User: The target is a cysteine proteinase inhibitor from grasses (Poaceae): MAEAAHGGGLRGRGVLLGGVQDAPAGRENDLETIELARFAVAEHNAKANALLEFEKLVKVRQQVVAGCMHYFTIEVKEGGAKKLYEAKVWEKAWENFKQLQEFKPAA

The starting nanobody, numbered sequentially along its chain, is: QVQLVESGGGSVQAGGSLRLSCAASGYTDSILVMGWFRQAPGKEREGVAALNLVEDSIYYADSVKGRFTVSLDNAKNTVYLQMNSLKPEDTALYYCAAQILEIYSPNTIDPRMYWGQGTQVTVSA

This is the structural model for those sequences.
Amino acid sequence: MAEAAHGGGLRGRGVLLGGVQDAPAGRENDLETIELARFAVAEHNAKANALLEFEKLVKVRQQVVAGCMHYFTIEVKEGGAKKLYEAKVWEKAWENFKQLQEFKPAA
Amino acid sequence: QVQLVESGGGSVQAGGSLRLSCAASGYTDSILVMGWFRQAPGKEREGVAALNLVEDSIYYADSVKGRFTVSLDNAKNTVYLQMNSLKPEDTALYYCAAQILEIYSPNTIDPRMYWGQGTQVTVSA
């Protein structure tokens, strides 16, 4: 569907971009975004009875859904070794809602 | 640049009504969600109501359901919060907020939050 230029009222053309895209550079240092990544590690530890230690948010991608779907690459310590994990977190700001959807080792 | 301008705050007795307005301007891409947060002294900021323009749906916090109504004047780029049956616990600084999709390039997007300056609502017993 062709999208008209944005310039009308609040109910302009609906969003056509449903794919996963990179977040702007520097998002990995954003404190609120880092707290979501910490939540992902903590939630995984609780569910999997694991002992991962959050080290660093390495990469952020985003998807526009009902809210925002975050795709994080997170550096953790596991048994003293640094490892990369990928996490998928669904956030809805007004509802104070966040939910870990997926957490797995990177490649 | 994006601007959100709130109005309509003030003082009212318990049981009274107020209508807040928030006019949006300066955006070049899609507004995804627009609505209201509030923060009372010593408390965390909380979402109050939101109009989701992608899903065409409305969210209300449990504490305000049945008393507050959010609505849209699309021609004026304005969202309203009608607050009825006000209680002292509704006293707070009310912020308009909008989630606006910013497109940086074909491969980089940001559903970014923008905030108004806030308007005070005070409800006396």

Where do they meet?

Expert: Target W94 nestles among binder V33, F37, A50, Y59, A97 and M113. The binder's CDR3 loop pairs backbones with target D22, forms a salt bridge with R27, and covers P24, Q62, V64 and C68. None of these binders has been made or assayed, so all structures and binding effects are predictions.

User: What does a round with M34->W and E102->N do?

Expert: Binder M34, in CDR1, rests on target L10, while E102, in CDR3, has no steady partner. Predicted binding is reduced, so the starting design remains the parent, the best so far. No reliable pose emerges to explain why.

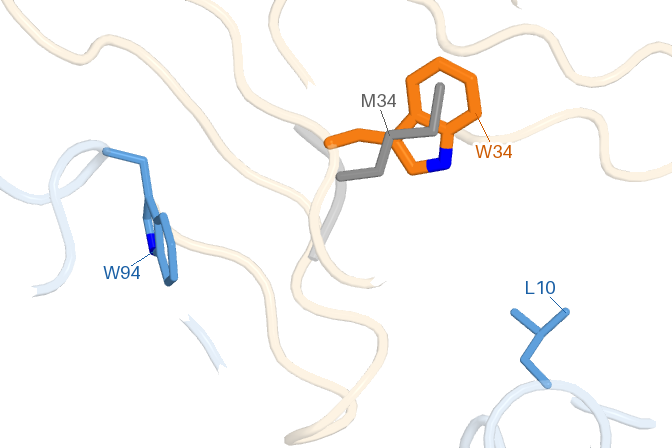
M34->W near target L10 and W94, with the old side chain gray, the new orange and target residues blue. Only one of the repeated predictions is pictured each time, with dashes for its possible hydrogen bonds; a bond that most other predictions lack is treated as absent in the text.

User: How about M34->F, T108->S and D110->L?

Expert: M34 touches target L10. In CDR3, T108 and D110 contact target P24, and D110 pairs with R27. The set is expected to hurt and is dropped. Its pose is uncertain, but leucine cannot form a salt bridge, which may contribute.

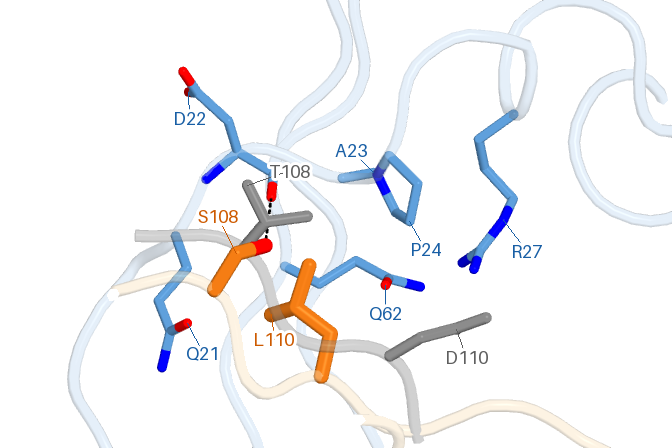
D110->L and T108->S near target D22, P24 and R27.

User: And M34->W, Q99->E and P111->I?

Expert: M34 meets target L10. In CDR3, Q99 grazes target G67 and W94, and P111 covers Q62, V64 and C68. Predicted binding is greatly improved, making this the parent.

I111 keeps proline's contacts and adds backbone hydrogen bonds to target R27 and Q62, while W34 and E99 only skim the target. The pose shifts: binder D29, V54 and I103 gain target R13, V64 and V15 respectively, and some contacts with L10 and R11 disappear. Removing proline's ring frees a backbone NH, a plausible benefit, though no substitution is isolated here.

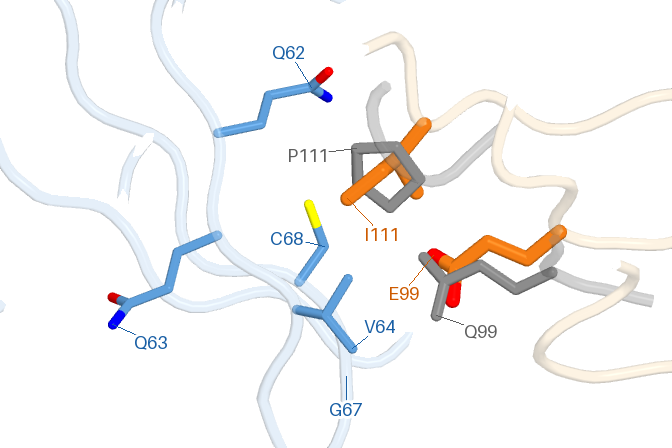
P111->I and Q99->E near target Q62, V64, G67 and C68.

User: What follows from L101->F and N107->D?

Expert: Within CDR3, L101 lies against target L10, and N107 pairs backbones with D22. This round reduces predicted binding, so the parent stays. F101 reaches target V15 and V64, but D107 loses the backbone bond, perhaps because acidic D22 repels it.

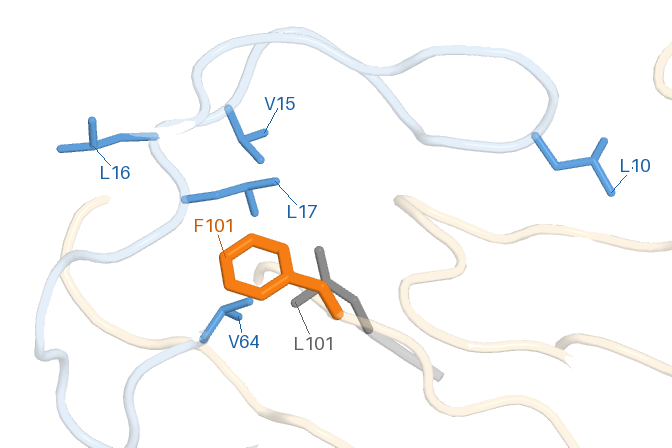
L101->F near target L10, V15 and V64.

User: What about S30->V, E55->D and T108->S?

Expert: S30 in CDR1 touches target L10, E55 in CDR2 touches A66, and T108 touches P24. Predicted binding is essentially unchanged, and none is kept. V30 contacts target L10 and R13, and S108 bonds to D22's backbone. The shorter D55 loses A66, and binder V54 and I109 lose some packing, so gains and losses may cancel.

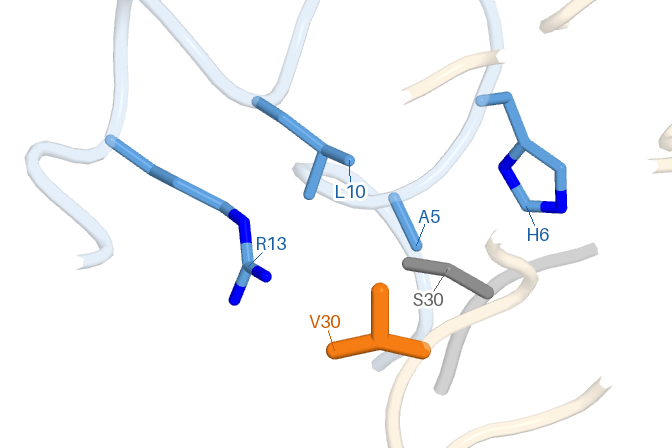
S30->V near target H6, L10 and R13.

User: And N52->S alone?

Expert: N52, in CDR2, has no lasting target contact. The substitution is expected to help and joins the parent. Serine has no partner either, so contacts do not explain the gain.

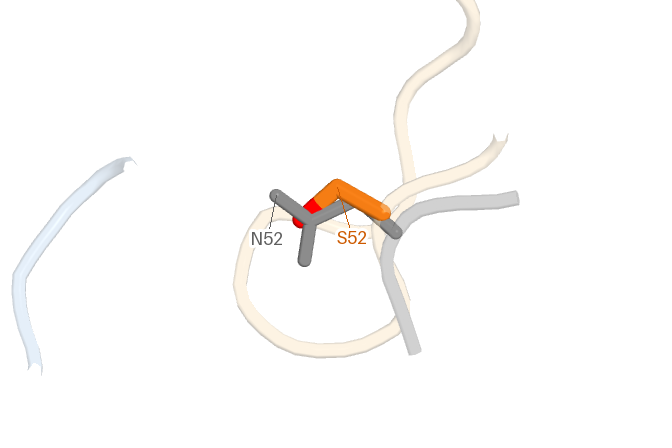
N52->S, with no target residue close enough to draw.

User: How do P106->V, I109->W and I111->V fare?

Expert: All lie in CDR3. P106 brushes target V15 and Q21, I109 presses on both and pairs backbones with D22, and I111 engages R27, Q62, V64 and C68. Predicted binding is sharply reduced, and the parent stands. No dependable pose results, though tryptophan may crowd the paired backbones while valine underfills its patch.

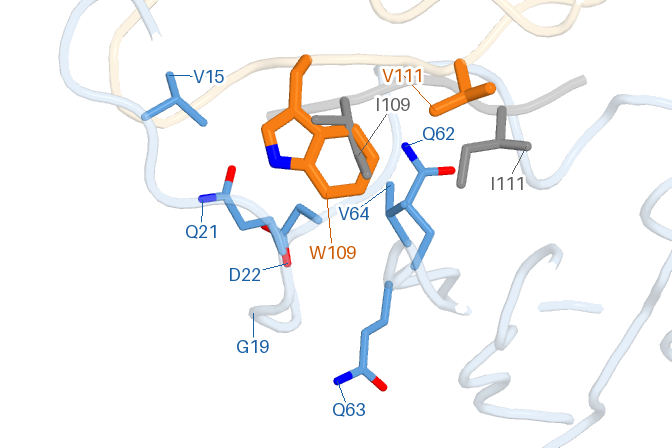
I109->W and I111->V near target Q21, D22, Q62 and V64.

User: What happens with D110->S and M113->H?

Expert: D110 holds target P24 and R27, while M113, also in CDR3, lies against W94. The pair is expected to hurt and is discarded. S110 keeps P24 but offers R27 only a hydrogen bond. H113 contacts target A93 instead of W94, and I111 gains Q63 but loses its R27 bond. Lost charge pairing and poorer tryptophan cover could both matter.

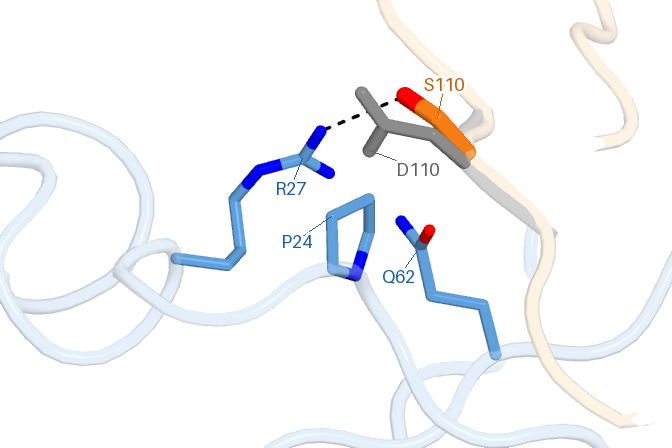
D110->S near target P24, R27 and Q62.

User: And P106->I with T108->A?

Expert: P106 lightly touches target V15 and Q21, and T108 rests on P24. A large reduction in predicted binding leaves the parent in place. In a shifted pose, I106 grazes target Q21, A108 grazes Q21 and D22, and binder R112 loses its salt bridge to target D30. Alanine, lacking threonine's bulk and hydroxyl, may support the loop poorly.

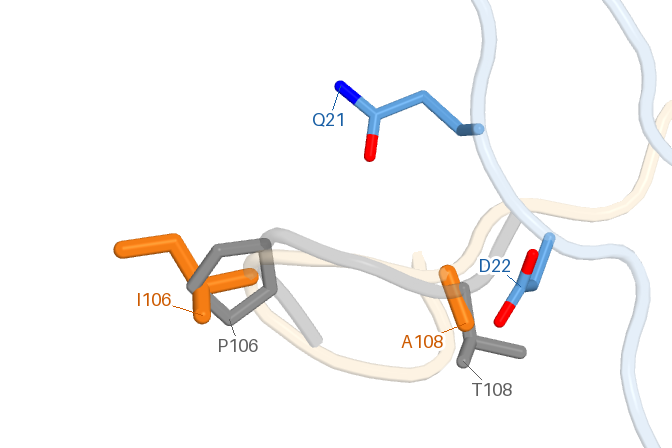
T108->A and P106->I near target Q21 and D22, with the old binder laid onto the new pose.

User: What does L51->Y do?

Expert: L51, in CDR2, has no stable target partner. Predicted binding is about the same, so leucine stays. Tyrosine also makes no steady contact, which may explain the tolerance.

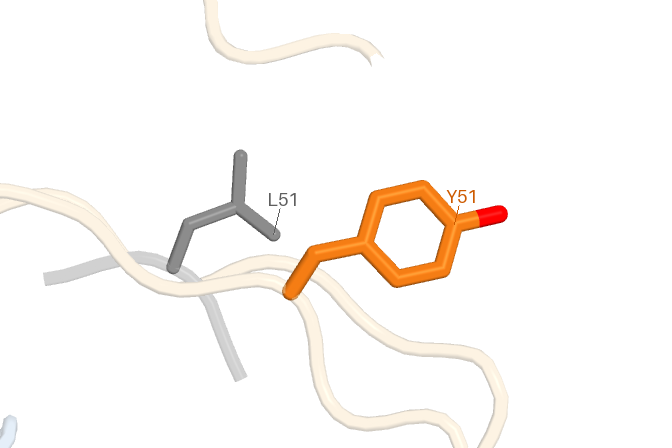
L51->Y, with no target residue within drawing range.

User: How about E55->D and N107->T?

Expert: E55 meets target A66, and N107 bonds to D22's backbone. The round leaves predicted binding roughly unchanged and is not adopted. T107 preserves the bond, which needs no side-chain atoms. D55 loses A66, and a pose shift separates binder R112 from both attractive target D30 and repulsive R27, possibly an even trade.

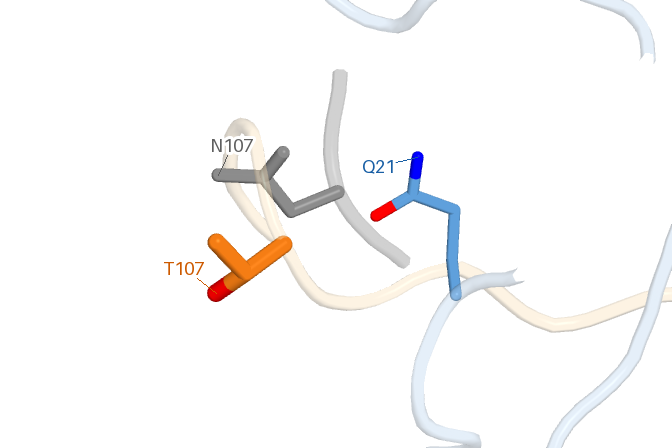
N107->T near target Q21.

User: And Y104->D with P106->Y?

Expert: In CDR3, Y104 leans on target P24, while P106 skims V15 and Q21. Together they are expected to hurt badly, so neither is kept. The pose is unresolved, but losing an aromatic ring against proline is a plausible cost.

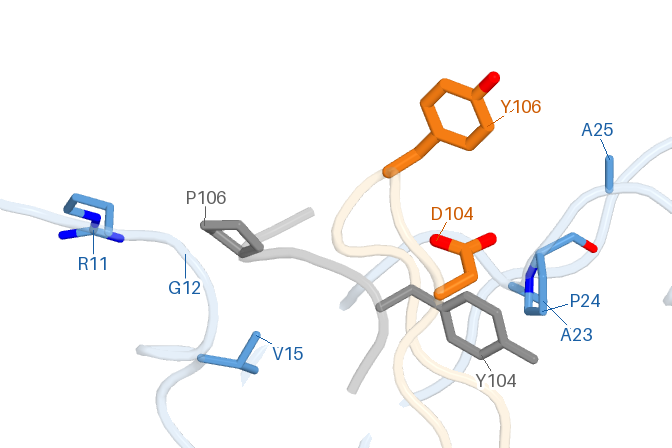
P106->Y and Y104->D near target V15 and P24, with the variant laid onto the parent's pose.

User: What about P106->M by itself?

Expert: P106 has only those glancing contacts with target V15 and Q21. Predicted binding is practically unchanged, and proline stays. The pose shifts, with methionine just brushing Q21. Proline therefore seems dispensable, although other replacements need not be harmless.

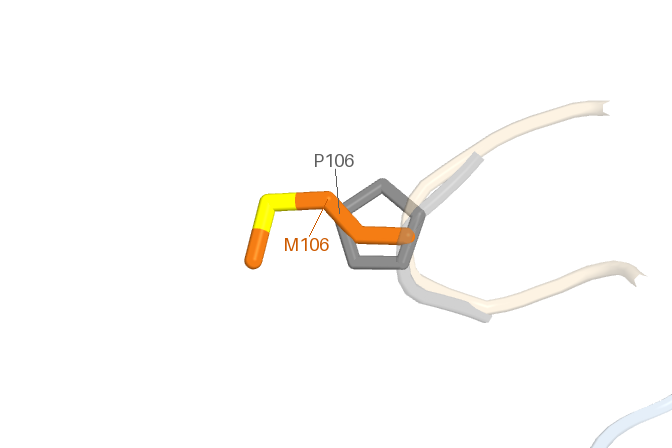
P106->M, with the old binder laid onto the new pose and no target residue close enough to draw.

User: How do I103->E, S105->D and I111->W compare?

Expert: In CDR3, I103 sits against target V15, S105 grazes it, and I111 engages R27, Q62, V64 and C68. Predicted binding is strongly reduced, so the parent holds.

The pose moves, leaving E103 skimming target R13 and G14 and D105 unpartnered. W111 keeps its backbone bonds but packs only against C68. Binder V54 loses target V64 and R112 loses D30, despite new contacts from binder L101 and P106. Charge probably suits nonpolar V15 poorly, and tryptophan may be too bulky.

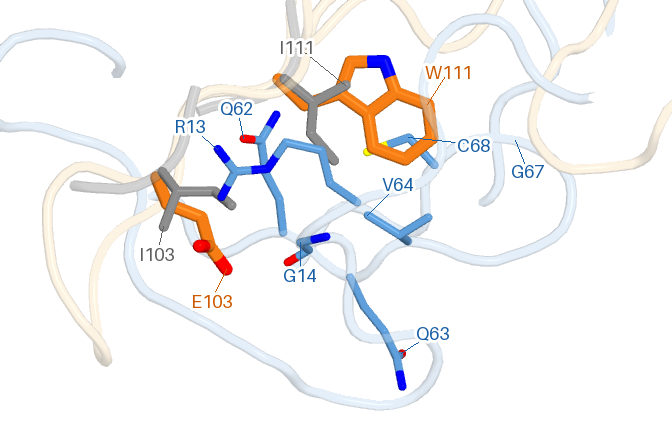
I111->W and I103->E near target R13, Q62, V64 and C68, with the old binder laid onto the new pose.

User: And E99->Y with D110->G?

Expert: E99 brushes target G67, C68 and W94, while D110 holds P24 and R27. This pair is expected to hurt greatly and is dropped. Y99 contacts target C68 and hydrogen-bonds to E91, but G110 makes only faint contacts. Losing the salt bridge and loosening the loop may outweigh tyrosine's additions.

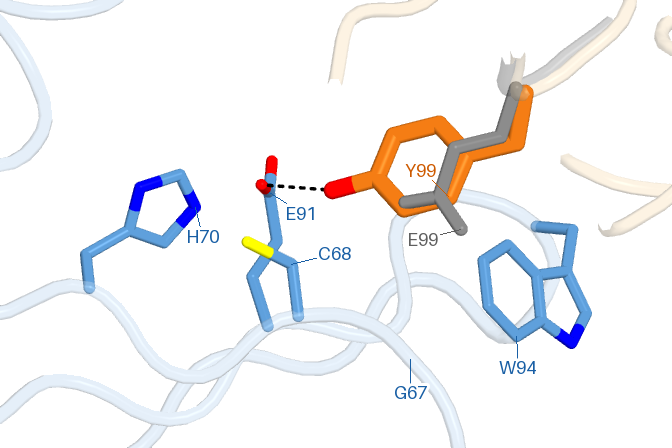
E99->Y near target C68, E91 and W94.

User: What about S30->V and E102->N?

Expert: Neither S30 nor E102 steadily touches the target in this parent. Predicted binding is improved, and both are kept. The pose shifts, yet neither new residue gains a steady partner, so the cause is unclear. Each appears in an earlier discarded set, showing why a group's outcome cannot be assigned to every member.

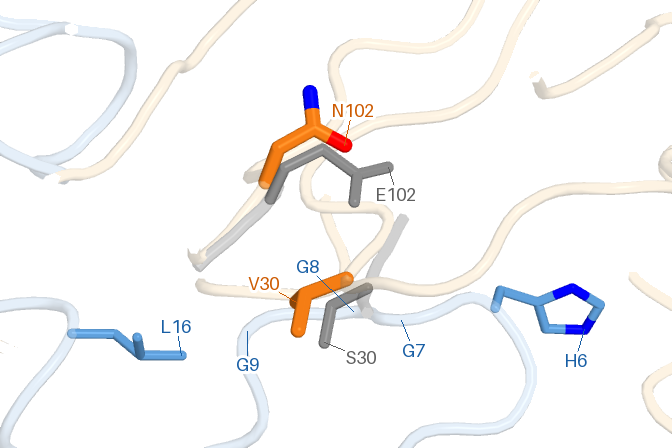
S30->V and E102->N near target H6, G7 and L16, with the old binder laid onto the new pose.

User: Which design is best overall?

Expert: The one carrying S30->V, M34->W, N52->S, Q99->E, E102->N and P111->I: QVQLVESGGGSVQAGGSLRLSCAASGYTDVILVWGWFRQAPGKEREGVAALSLVEDSIYYADSVKGRFTVSLDNAKNTVYLQMNSLKPEDTALYYCAAEILNIYSPNTIDIRMYWGQGTQVTVSA

Its predicted binding is greatly improved over the start. The interface is confidently modelled, with binder W34, L72 and N74 now against target H6.

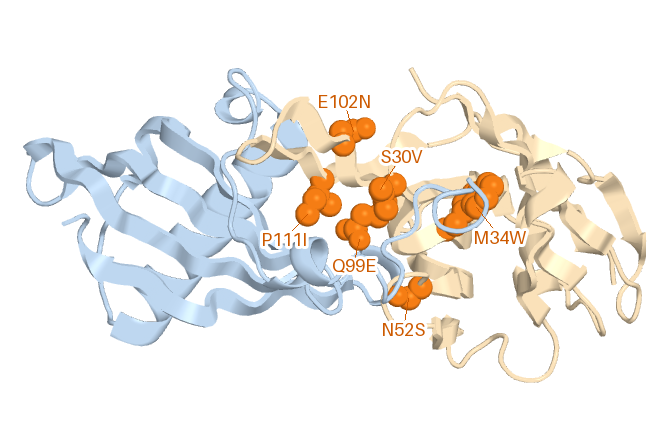
The final complex, with the target pale blue, the binder pale orange and substituted side chains as orange spheres.

User: What does this target want from a binder?

Expert: The predictions favor nonpolar and aromatic cover for target W94, including binder V33, F37, Y59 and M113. In CDR3, they favor nonpolar I103, aromatic Y104 against target P24, threonine or serine at 108, and backbone pairing from 107 and 109 to target D22. Acidic D110 suits target R27, and isoleucine at 111 suits the Q62, V64 and C68 patch. Binder 51, 55 and 106 tolerate some change.

They disfavor removing D110's charge, acids at 103, 104 or 107, alanine at 108, and tryptophan at 109 or 111, though these warnings all come from combined substitutions.